The target is a bacteriophage protein from Burkholderiaceae, or possibly one domain of it: MKAIVEQDLKEAAIAGTIKDFIIEEVEGGFILLTIFARSNVEHVLYTQRKRARTWVNVNSLLEFIVQYKPELPEVRVRLIRRSNN

The starting binder is a nanobody, numbered sequentially along its chain: QVQLQESGGGLVQPGGSLRLSCAASGSDVTIKAGGWYRQVPGKERELVATIGSDGKTMFADSARGRFTISRGNAKNTVYLQMNNLKPEDTAVYYCWSAIRGSLFYLTWGQGTQVTVSS

Structure prediction before any mutation:
Amino acid sequence: MKAIVEQDLKEAAIAGTIKDFIIEEVEGGFILLTIFARSNVEHVLYTQRKRARTWVNVNSLLEFIVQYKPELPEVRVRLIRRSNN
Amino acid sequence: QVQLQESGGGLVQPGGSLRLSCAASGSDVTIKAGGWYRQVPGKERELVATIGSDGKTMFADSARGRFTISRGNAKNTVYLQMNNLKPEDTAVYYCWSAIRGSLFYLTWGQGTQVTVSS
């Protein structure tokens, strides 16, 4: 996975080059993956402190996403598989 | 289903101003994010302005410095103030809004024509 920051999302939204988003469950919440036009590479949204930005509330993450690509018809969610070992 | 009611478009001379409005229907709804795209015939829609749930804004280069975007105090309406309009601003303007009510709605308006001509 490659890392991006919110400025990269802003620039891509203005240019119309965001292809898709994926919401991925991690320990402690959810992170955002972005896929840009003409690629399948997943980019993790990071904070300026070089950590994946994490949301506890998925509704807040959805509100965040729609400002960057409001025409998106759906968003995939990847859930953590929990082990019963 | 929540609908958006658009208003404020029309014909204006170069250098003029227009204020577009985008109002969510229904009671007990809050616009969490919203914005405008515009479309010239034969071209794809392009972003004009966005306002996010935290109040941060984003503008296309062509709009920066001339346009402002805001939410009304009741948070059920978004406004696009367009100043110093130019002929190249002529387009159909489509508002969109992400709305929190009983459900979360992502909705587009039907579009309003803005024409900037002598």
């Amino acid at each position: 996975m490659k890392a991006i920051v919110e400025q990269d999302l802003k620039e891509a939204a203005i240019a119309g080059t965001i292809k898709d988003f994926i919401i991925e469950e991690v320990e402690g919440g959810f992170i955002l993956l972005t896929i840009f036009a003409r690629s399948n590479v997943e980019h993790v949204l990071y904070t300026q402190r070089k950590r994946a930005r994490t949301w506890v509330n998925v509704n807040s993450l959805l509100e965040f996403i729609v400002q960057y690509k409001p025409e998106l018809p759906e968003v995939r969610v990847r859930l953590i598989r929990r082990s019963n070992n | 289903q929540v609908q958006l009611q658009e208003s404020g478009g029309g014909l204006v001379q170069p250098g003029g101003s227009l204020r577009l409005s985008c109002a969510a229907s229904g009671s007990d709804v809050t616009i969490k994010a919203g914005g405008w795209y515009r479309q010239v015939p034969g071209k794809e829609r392009e972003l004009v302005a966005t306002i996010g749930s935290d109040g941060k804004t984003m503008f296309a280069d062509s709009a920066r410095g001339r346009f402002t975007i805001s939410r009304g105090n009741a948070k059920n309406t978004v406004y696009l103030q367009m100043n110093n309009l130019k002929p190249e601003d002529t387009a159909v303007y489509y508002c969109w809004s992400a709305i929190r009510g009983s459900l979360f709605y992502l909705t587009w308006g039907q579009g309003t024509q803005v024409t900037v001509s002598s």

None of these binders has been made or tested, so every structure and binding effect is a prediction.

What does p.Gly52Thr do in the binder's CDR2, where the glycine only grazes the target's Gln67?

It is predicted to weaken binding greatly, and the starting design remains the parent sequence, the one on which the next trial builds. The variant cannot be placed reliably on the target. Threonine's branched side chain may be hard to accommodate in this setting, but there are no contacts to confirm that.

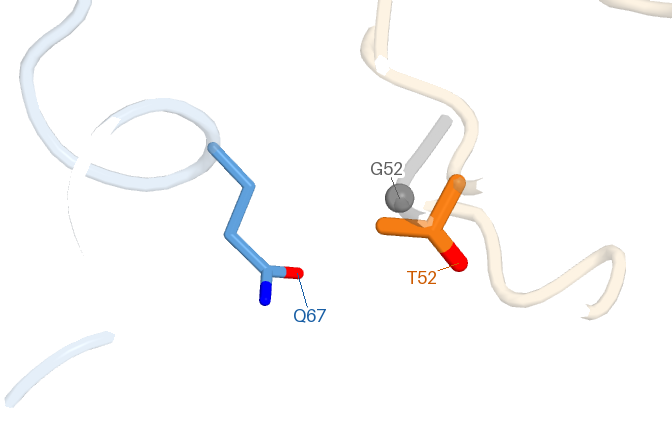
The change p.Gly52Thr beside target Gln67, with the old residue in gray, the new one in orange and the target in blue. Each close-up shows one of several predicted models, with close polar atoms joined by dashes; the text follows the consensus of the predictions, so the two can differ.

In CDR3, binder Trp96 lies against target Val66, Gln67 and Pro70, and binder Leu106 meets the same proline. How do p.Trp96Met and p.Leu106Phe fare together?

The pair brings a large predicted loss and is dropped. No dependable model of the complex emerges. Methionine may be a poor substitute for the broad tryptophan ring, although this trial cannot separate the two changes.

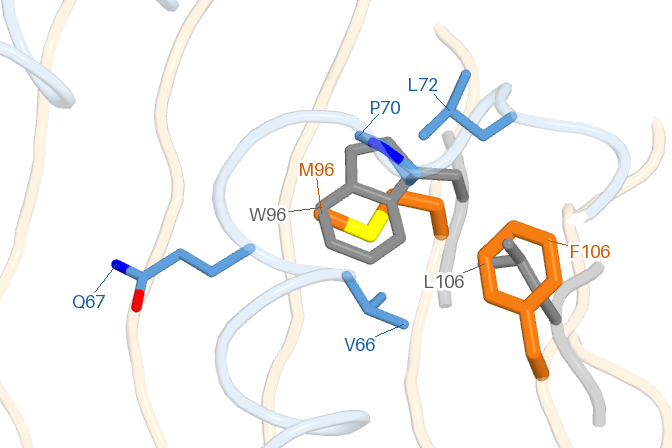
The changes p.Trp96Met and p.Leu106Phe, with target Val66, Gln67, Pro70 and Leu72.

Binder Lys32 and Phe104 both touch target Glu63, while binder Met58 rests on target Lys10, Ala13, Ile14 and Tyr68. What follows from p.Lys32Arg, p.Met58Ile and p.Phe104Tyr?

The modelled interaction gets stronger, and all three changes enter the parent sequence. Arg32 forms a salt bridge with target Glu63, Tyr104 hydrogen-bonds to it, and Ile58 trades target Ala13 for Gln67. Elsewhere in the binder, Ser53 gains a hydrogen bond to Glu63, and Thr50 and the Lys56 backbone bond to Gln67, while Arg100 loses its salt bridge to Glu63 and Leu106 leaves target Pro70. Better polar pairing around Glu63 and Gln67 probably helps, but no single change can take the credit.

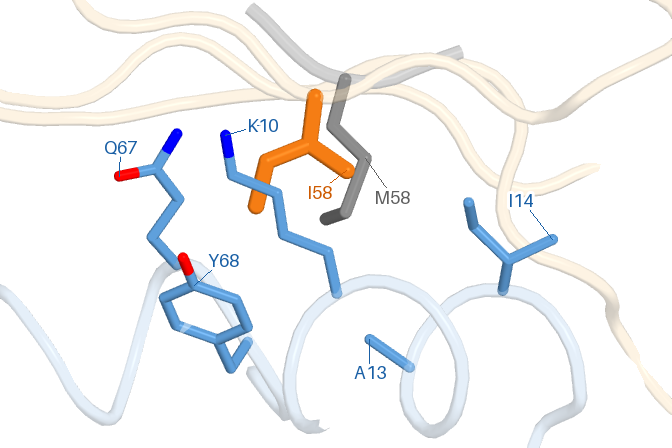
The change p.Met58Ile among target Lys10, Ala13, Ile14, Gln67 and Tyr68.

What does p.Gly52Thr do in this new parent sequence, where the glycine still just brushes target Gln67?

Predicted binding is about the same, so glycine stays. Thr52 settles against Gln67, as does binder Ala33, and binder Leu47 reaches target Ile14. Binder Ser53 swaps its bond to target Glu63 for a backbone bond to Gln67, while Thr50 and Lys56 lose theirs to Gln67. The gains and losses may cancel, and the cost of threonine evidently depends on the surrounding sequence.

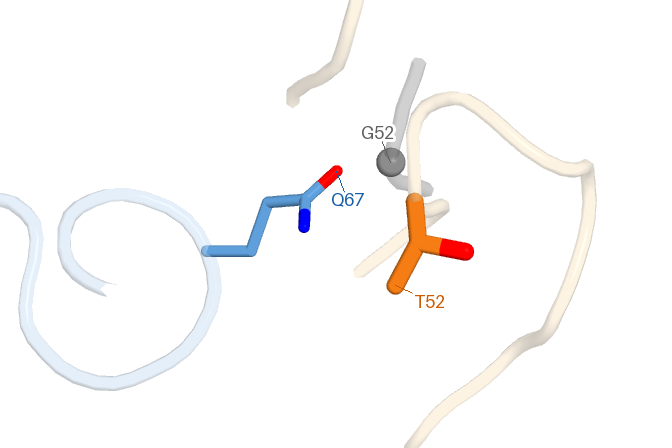
The change p.Gly52Thr next to target Gln67.

Binder Lys56 makes a salt bridge with target Glu6 and a backbone hydrogen bond to Gln67, but sits near the target's positive Arg53. What is the effect of p.Lys56Tyr?

The change is expected to reduce affinity and is not kept. Tyr56 retains the backbone bond and adds packing and another hydrogen bond with Gln67, and binder Arg100 regains its salt bridge to target Glu63. The pairing with Glu6 seems to be worth more than these additions and the relief of charge repulsion.

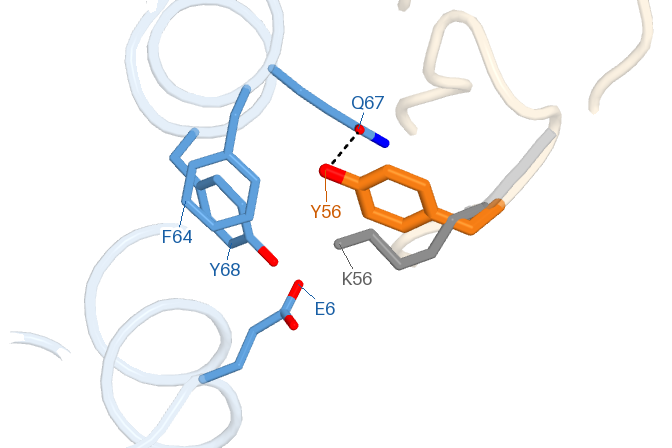
The change p.Lys56Tyr, with target Glu6, Phe64, Gln67 and Tyr68.

How does the binder respond to p.Tyr104Glu, which replaces a ring that leans on target Glu63 and hydrogen-bonds to it?

It is predicted to bind more weakly, so Tyr104 stays. Glu104 finds no lasting partner on the target. The likely reason is that the ring and its hydroxyl are gone, and the new negative charge is repelled by Glu63.

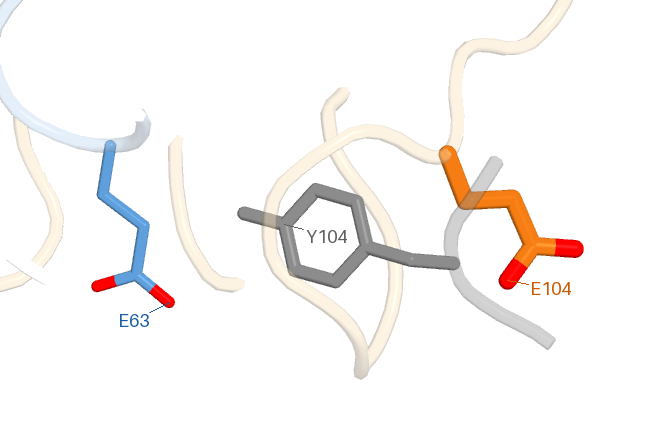
The change p.Tyr104Glu near target Glu63.

Binder Thr50, in CDR2, both touches target Gln67 and hydrogen-bonds to it. What happens with p.Thr50Ser?

The modelled interaction is essentially unchanged, and the parent sequence keeps threonine. Serine preserves the hydrogen bond without the packing, while binder Leu47 picks up target Ile14 and binder Ile58 lets go of target Lys10. This suggests that threonine's methyl group contributes little here.

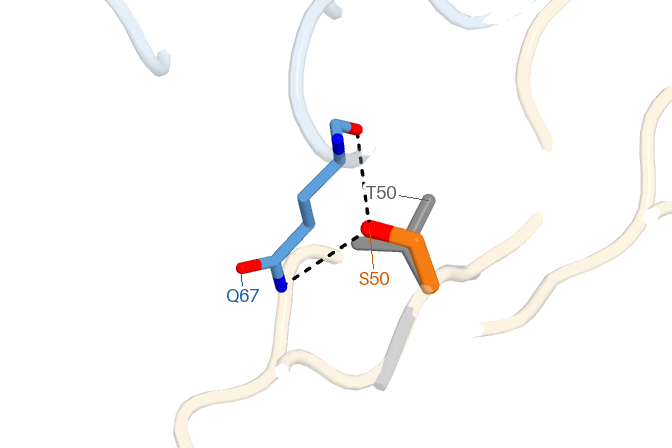
The change p.Thr50Ser beside target Gln67.

And what of p.Thr50Leu, at that same contact with target Gln67?

A large predicted loss results, and threonine again stays. The binder has no trustworthy placement on the target. Leucine is bulkier and has no hydroxyl to offer Gln67, so, taken with the serine result, the position appears to need a small side chain that can hydrogen-bond.

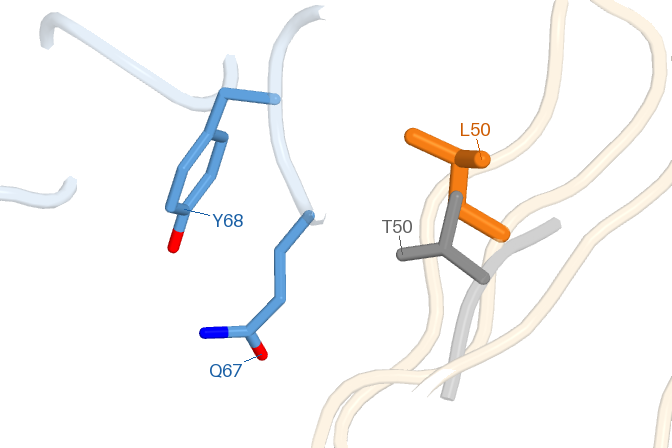
The change p.Thr50Leu, with target Gln67 and Tyr68.

What does p.Trp96Leu do by itself, given that the binder's tryptophan spans target Val66, Gln67 and Pro70?

It is expected to reduce affinity sharply and is discarded. The complex is too uncertain for contacts to be read. Leucine is hydrophobic but covers less surface, as does the methionine tried earlier, which suggests that this patch favors a wide aromatic ring.

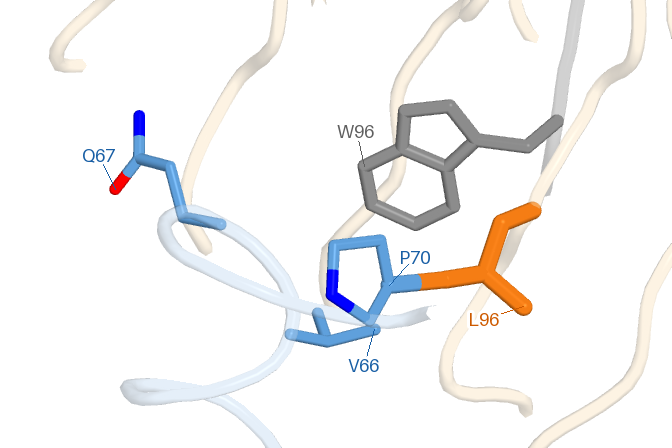
The change p.Trp96Leu facing target Val66, Gln67 and Pro70.

Binder Arg32 holds a salt bridge with target Glu63, and binder Gly52 skims target Gln67. Where do p.Arg32Lys and p.Gly52Ser lead?

The modelled interaction gets much weaker, and neither change is kept. Lys32 still touches Glu63 but makes no salt bridge, and Ser52 has only the faint contact that glycine had. Arginine's longer reach and forked tip may suit the carboxylate better, though the serine could share the blame.

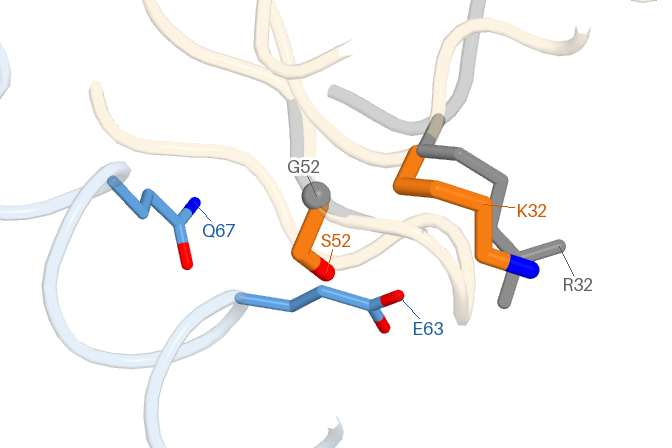
The changes p.Arg32Lys and p.Gly52Ser, with target Glu63 and Gln67.

Neither Ala33 in the binder's CDR1 nor Arg100 in its CDR3 has a consistent target contact in the parent sequence. What comes of p.Ala33Val with p.Arg100Leu?

This variant is predicted to bind more tightly and becomes the parent sequence. Val33 now fits against target Glu63 and Gln67, whereas Leu100 has no stable contact. Valine plausibly fills a small gap beside the target helix, but removing the arginine may also matter.

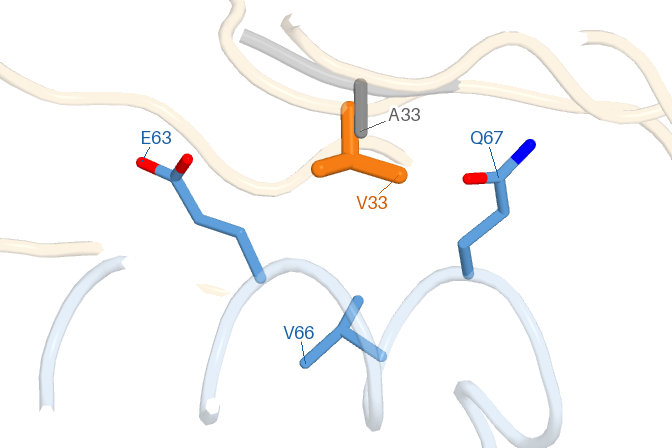
The change p.Ala33Val beside target Glu63, Val66 and Gln67.

With binder Val33 against target Glu63 and Gln67, and binder Gly52 at the edge of Gln67, how do p.Val33Phe and p.Gly52Thr turn out?

Together they are predicted to weaken binding severely, so the parent sequence stands. No convincing bound arrangement is found. A phenyl ring may overfill the space that valine occupies, although threonine at position 52 has already proved costly in one setting.

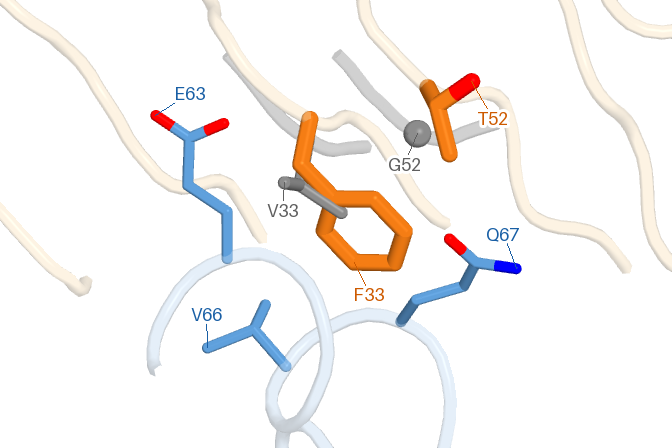
The changes p.Val33Phe and p.Gly52Thr, with target Glu63, Val66 and Gln67.

In the binder, Val29 has no regular target contact, Gly52 lightly meets target Gln67, and Ser53 hydrogen-bonds to target Glu63. What about p.Val29Ile, p.Gly52Thr and p.Ser53Lys?

The predicted loss is large, and all three are set aside. Thr52 presses on Gln67, neither Ile29 nor Lys53 engages the target, and binder Leu106 shifts from target Val66 to Pro70. Losing the serine's hydrogen bond is one plausible cause. Lysine's positive charge does not in itself secure a salt bridge with Glu63.

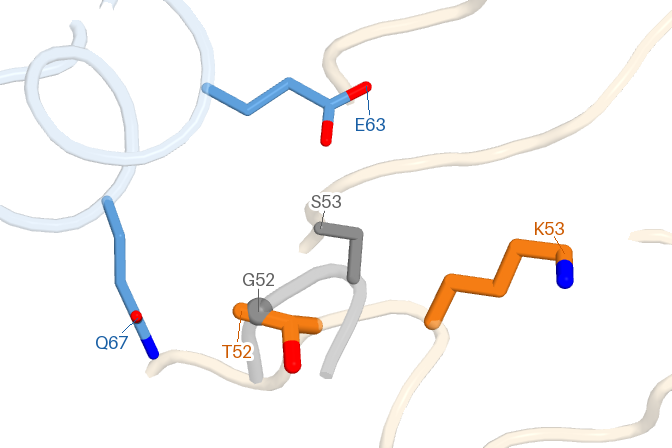
The changes p.Gly52Thr and p.Ser53Lys near target Glu63 and Gln67.

Binder Val33 touches target Glu63 and Gln67, binder Ile58 touches target Ile14, Gln67 and Tyr68, and binder Leu106 touches target Val66. What do p.Val33Ile, p.Ile58Leu and p.Leu106Phe do?

The variant is predicted to bind far more weakly and is not carried forward. Ile33 adds Val66 to its contacts, Leu58 exchanges Gln67 for target Lys10, and Phe106 stays on Val66. Binder Trp108 loses contact with target Pro70. All three changes preserve hydrophobic character, so altered shape is the likelier problem, though its source is unresolved.

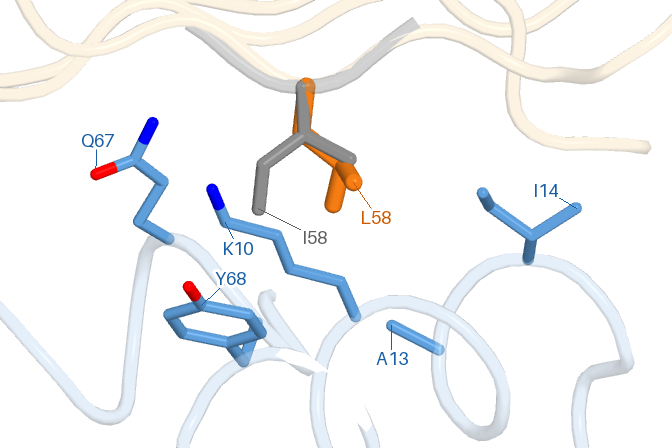
The change p.Ile58Leu among target Lys10, Ala13, Ile14, Gln67 and Tyr68.

What is the result of p.Ser102Arg, p.Leu103Tyr and p.Tyr105Thr, at three binder CDR3 positions with no persistent target contact?

Expected affinity hardly moves, and the parent sequence is retained. None of the new side chains takes hold of the target. Binder Trp108 gains a hydrogen bond to target Glu71 as binder Tyr37 loses its bond and packing there, and binder Leu106 leaves target Val66. These loop positions probably tolerate the changes because they lie outside the contact surface.

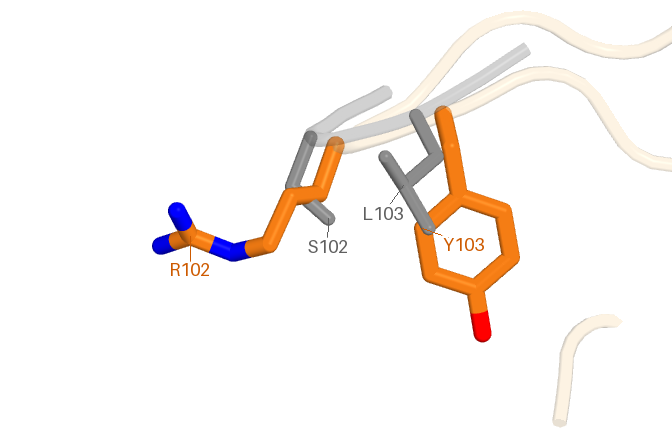
The changes p.Ser102Arg and p.Leu103Tyr, with no target residue near enough to draw.

Binder Arg32 lies along target Glu63 and pairs with its charge, while binder Ile51 scarcely reaches target Gln67. How do p.Arg32Trp and p.Ile51Phe affect the complex?

The modelled interaction gets far weaker, and both changes are rejected. Trp32 has no sustained contact, and Phe51 remains marginal. The binder also loses the Tyr104 hydrogen bond to Glu63 and the Tyr37 packing against target Glu71, and its Leu106 moves from target Val66 to Pro70. Disruption around Glu63 is a likely cause, consistent with the earlier loss when arginine was replaced, but neither trial isolates position 32.

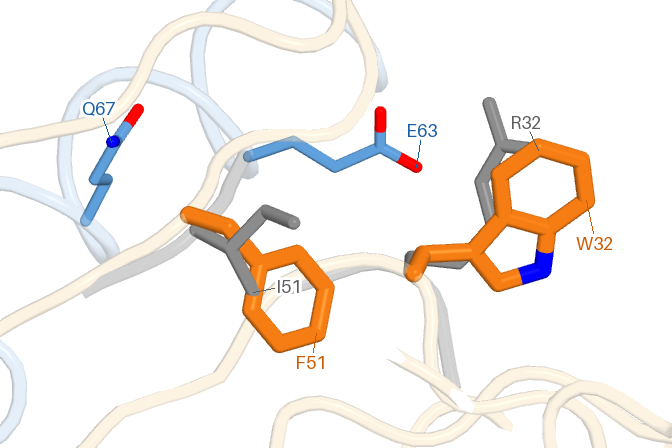
The changes p.Arg32Trp and p.Ile51Phe, with target Glu63 and Gln67.

What happens when p.Leu106Glu replaces the binder leucine that rests against target Val66?

It is expected to reduce affinity greatly, so leucine stays. The binder's position becomes uncertain. A carboxylate is probably ill suited to the nonpolar surface of target Val66 and Pro70, and the target's nearby Glu71 may repel it.

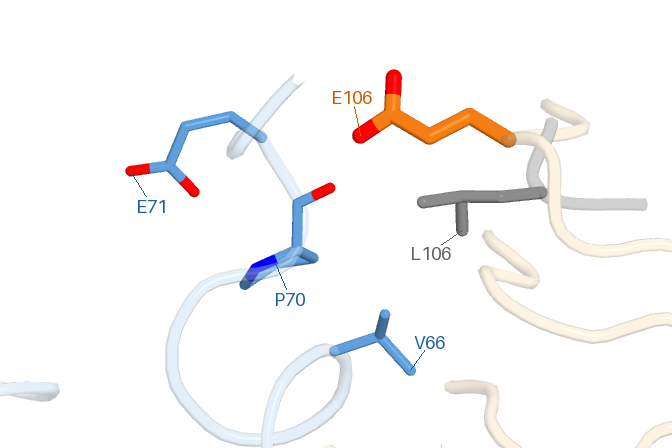
The change p.Leu106Glu near target Val66, Pro70 and Glu71.

How does p.Gly52Gln fare at the binder's glancing contact with target Gln67?

It gives a large predicted loss, and glycine is retained. With no reliable complex, contacts cannot explain the result. Glycine may allow a close approach or a backbone shape that other residues accommodate only in some settings, as threonine apparently does in one trial.

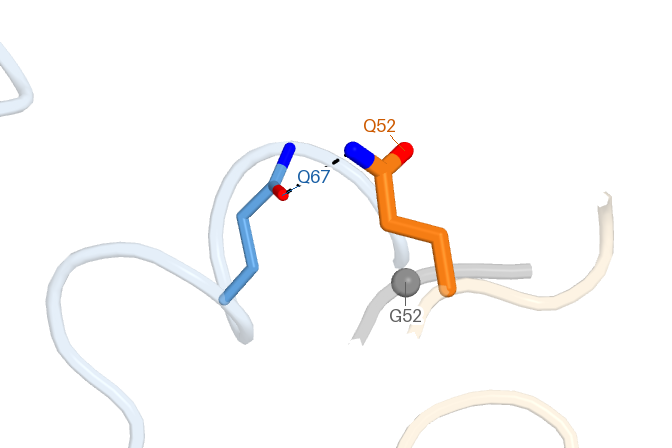
The change p.Gly52Gln beside target Gln67.

Binder Ala98, in CDR3, only just reaches target Val66. What does p.Ala98Leu bring?

It is predicted to strengthen binding and joins the parent sequence. Leu98 nestles against target Glu63 and Val66, and binder Tyr104 gains contact with target Asn59. The gain belongs to this one change, most likely because the longer nonpolar side chain fills space that alanine leaves open.

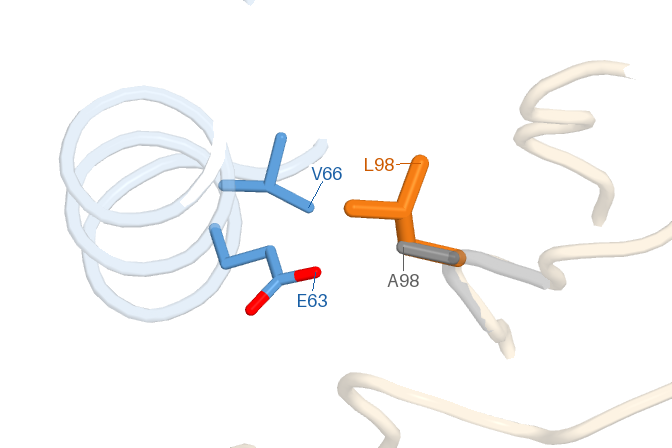
The change p.Ala98Leu, with target Glu63 and Val66.

Which design comes out best overall?

It carries p.Lys32Arg, p.Ala33Val, p.Met58Ile, p.Ala98Leu, p.Arg100Leu and p.Phe104Tyr. It is predicted to bind far more tightly than the starting nanobody, and its interface is modelled with confidence.

Its sequence is: QVQLQESGGGLVQPGGSLRLSCAASGSDVTIRVGGWYRQVPGKERELVATIGSDGKTIFADSARGRFTISRGNAKNTVYLQMNNLKPEDTAVYYCWSLILGSLYYLTWGQGTQVTVSS

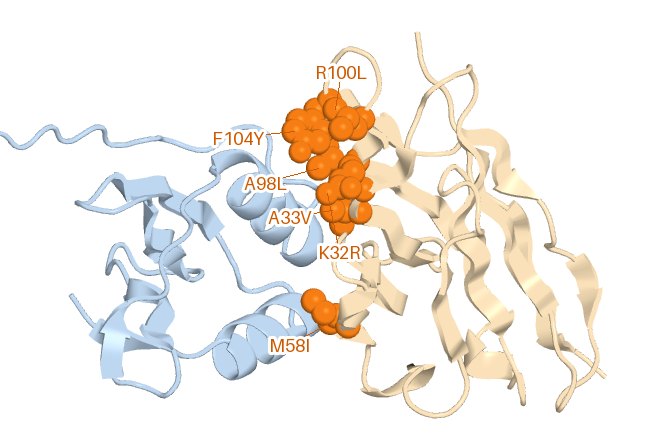
The whole final complex, with the target in pale blue, the binder in pale orange and the side chains that differ from the start as orange spheres.

What does this target want from a binder?

The predictions favor well-placed polar partners for the target's helical Glu63 and Gln67. Glu63 takes a salt bridge from binder Arg32 and hydrogen bonds from Ser53 and Tyr104. Gln67 bonds to a small hydroxyl residue, threonine or serine, at binder position 50, and to the backbone of binder Lys56, whose side chain pairs with target Glu6.

Around these bonds, the predictions favor closely fitting nonpolar side chains. Binder Val33 and Leu98 sit against that same helix, Ile58 meets target Gln67 and Tyr68, and Leu47 meets target Ala13. The broad ring of binder Trp96 covers target Val66 and Pro70, while the framework's Tyr37 and Trp108 cover target Pro70 and Glu71.

They disfavor glutamate at binder positions 104 and 106, a smaller residue at 96, leucine at 50 and tyrosine at 56. Replacing Arg32 or Ser53, or going larger than valine at 33, also looks risky, though only combined changes test this. Glycine is the safest choice at 52, where no variant with a replacement yields a predicted gain.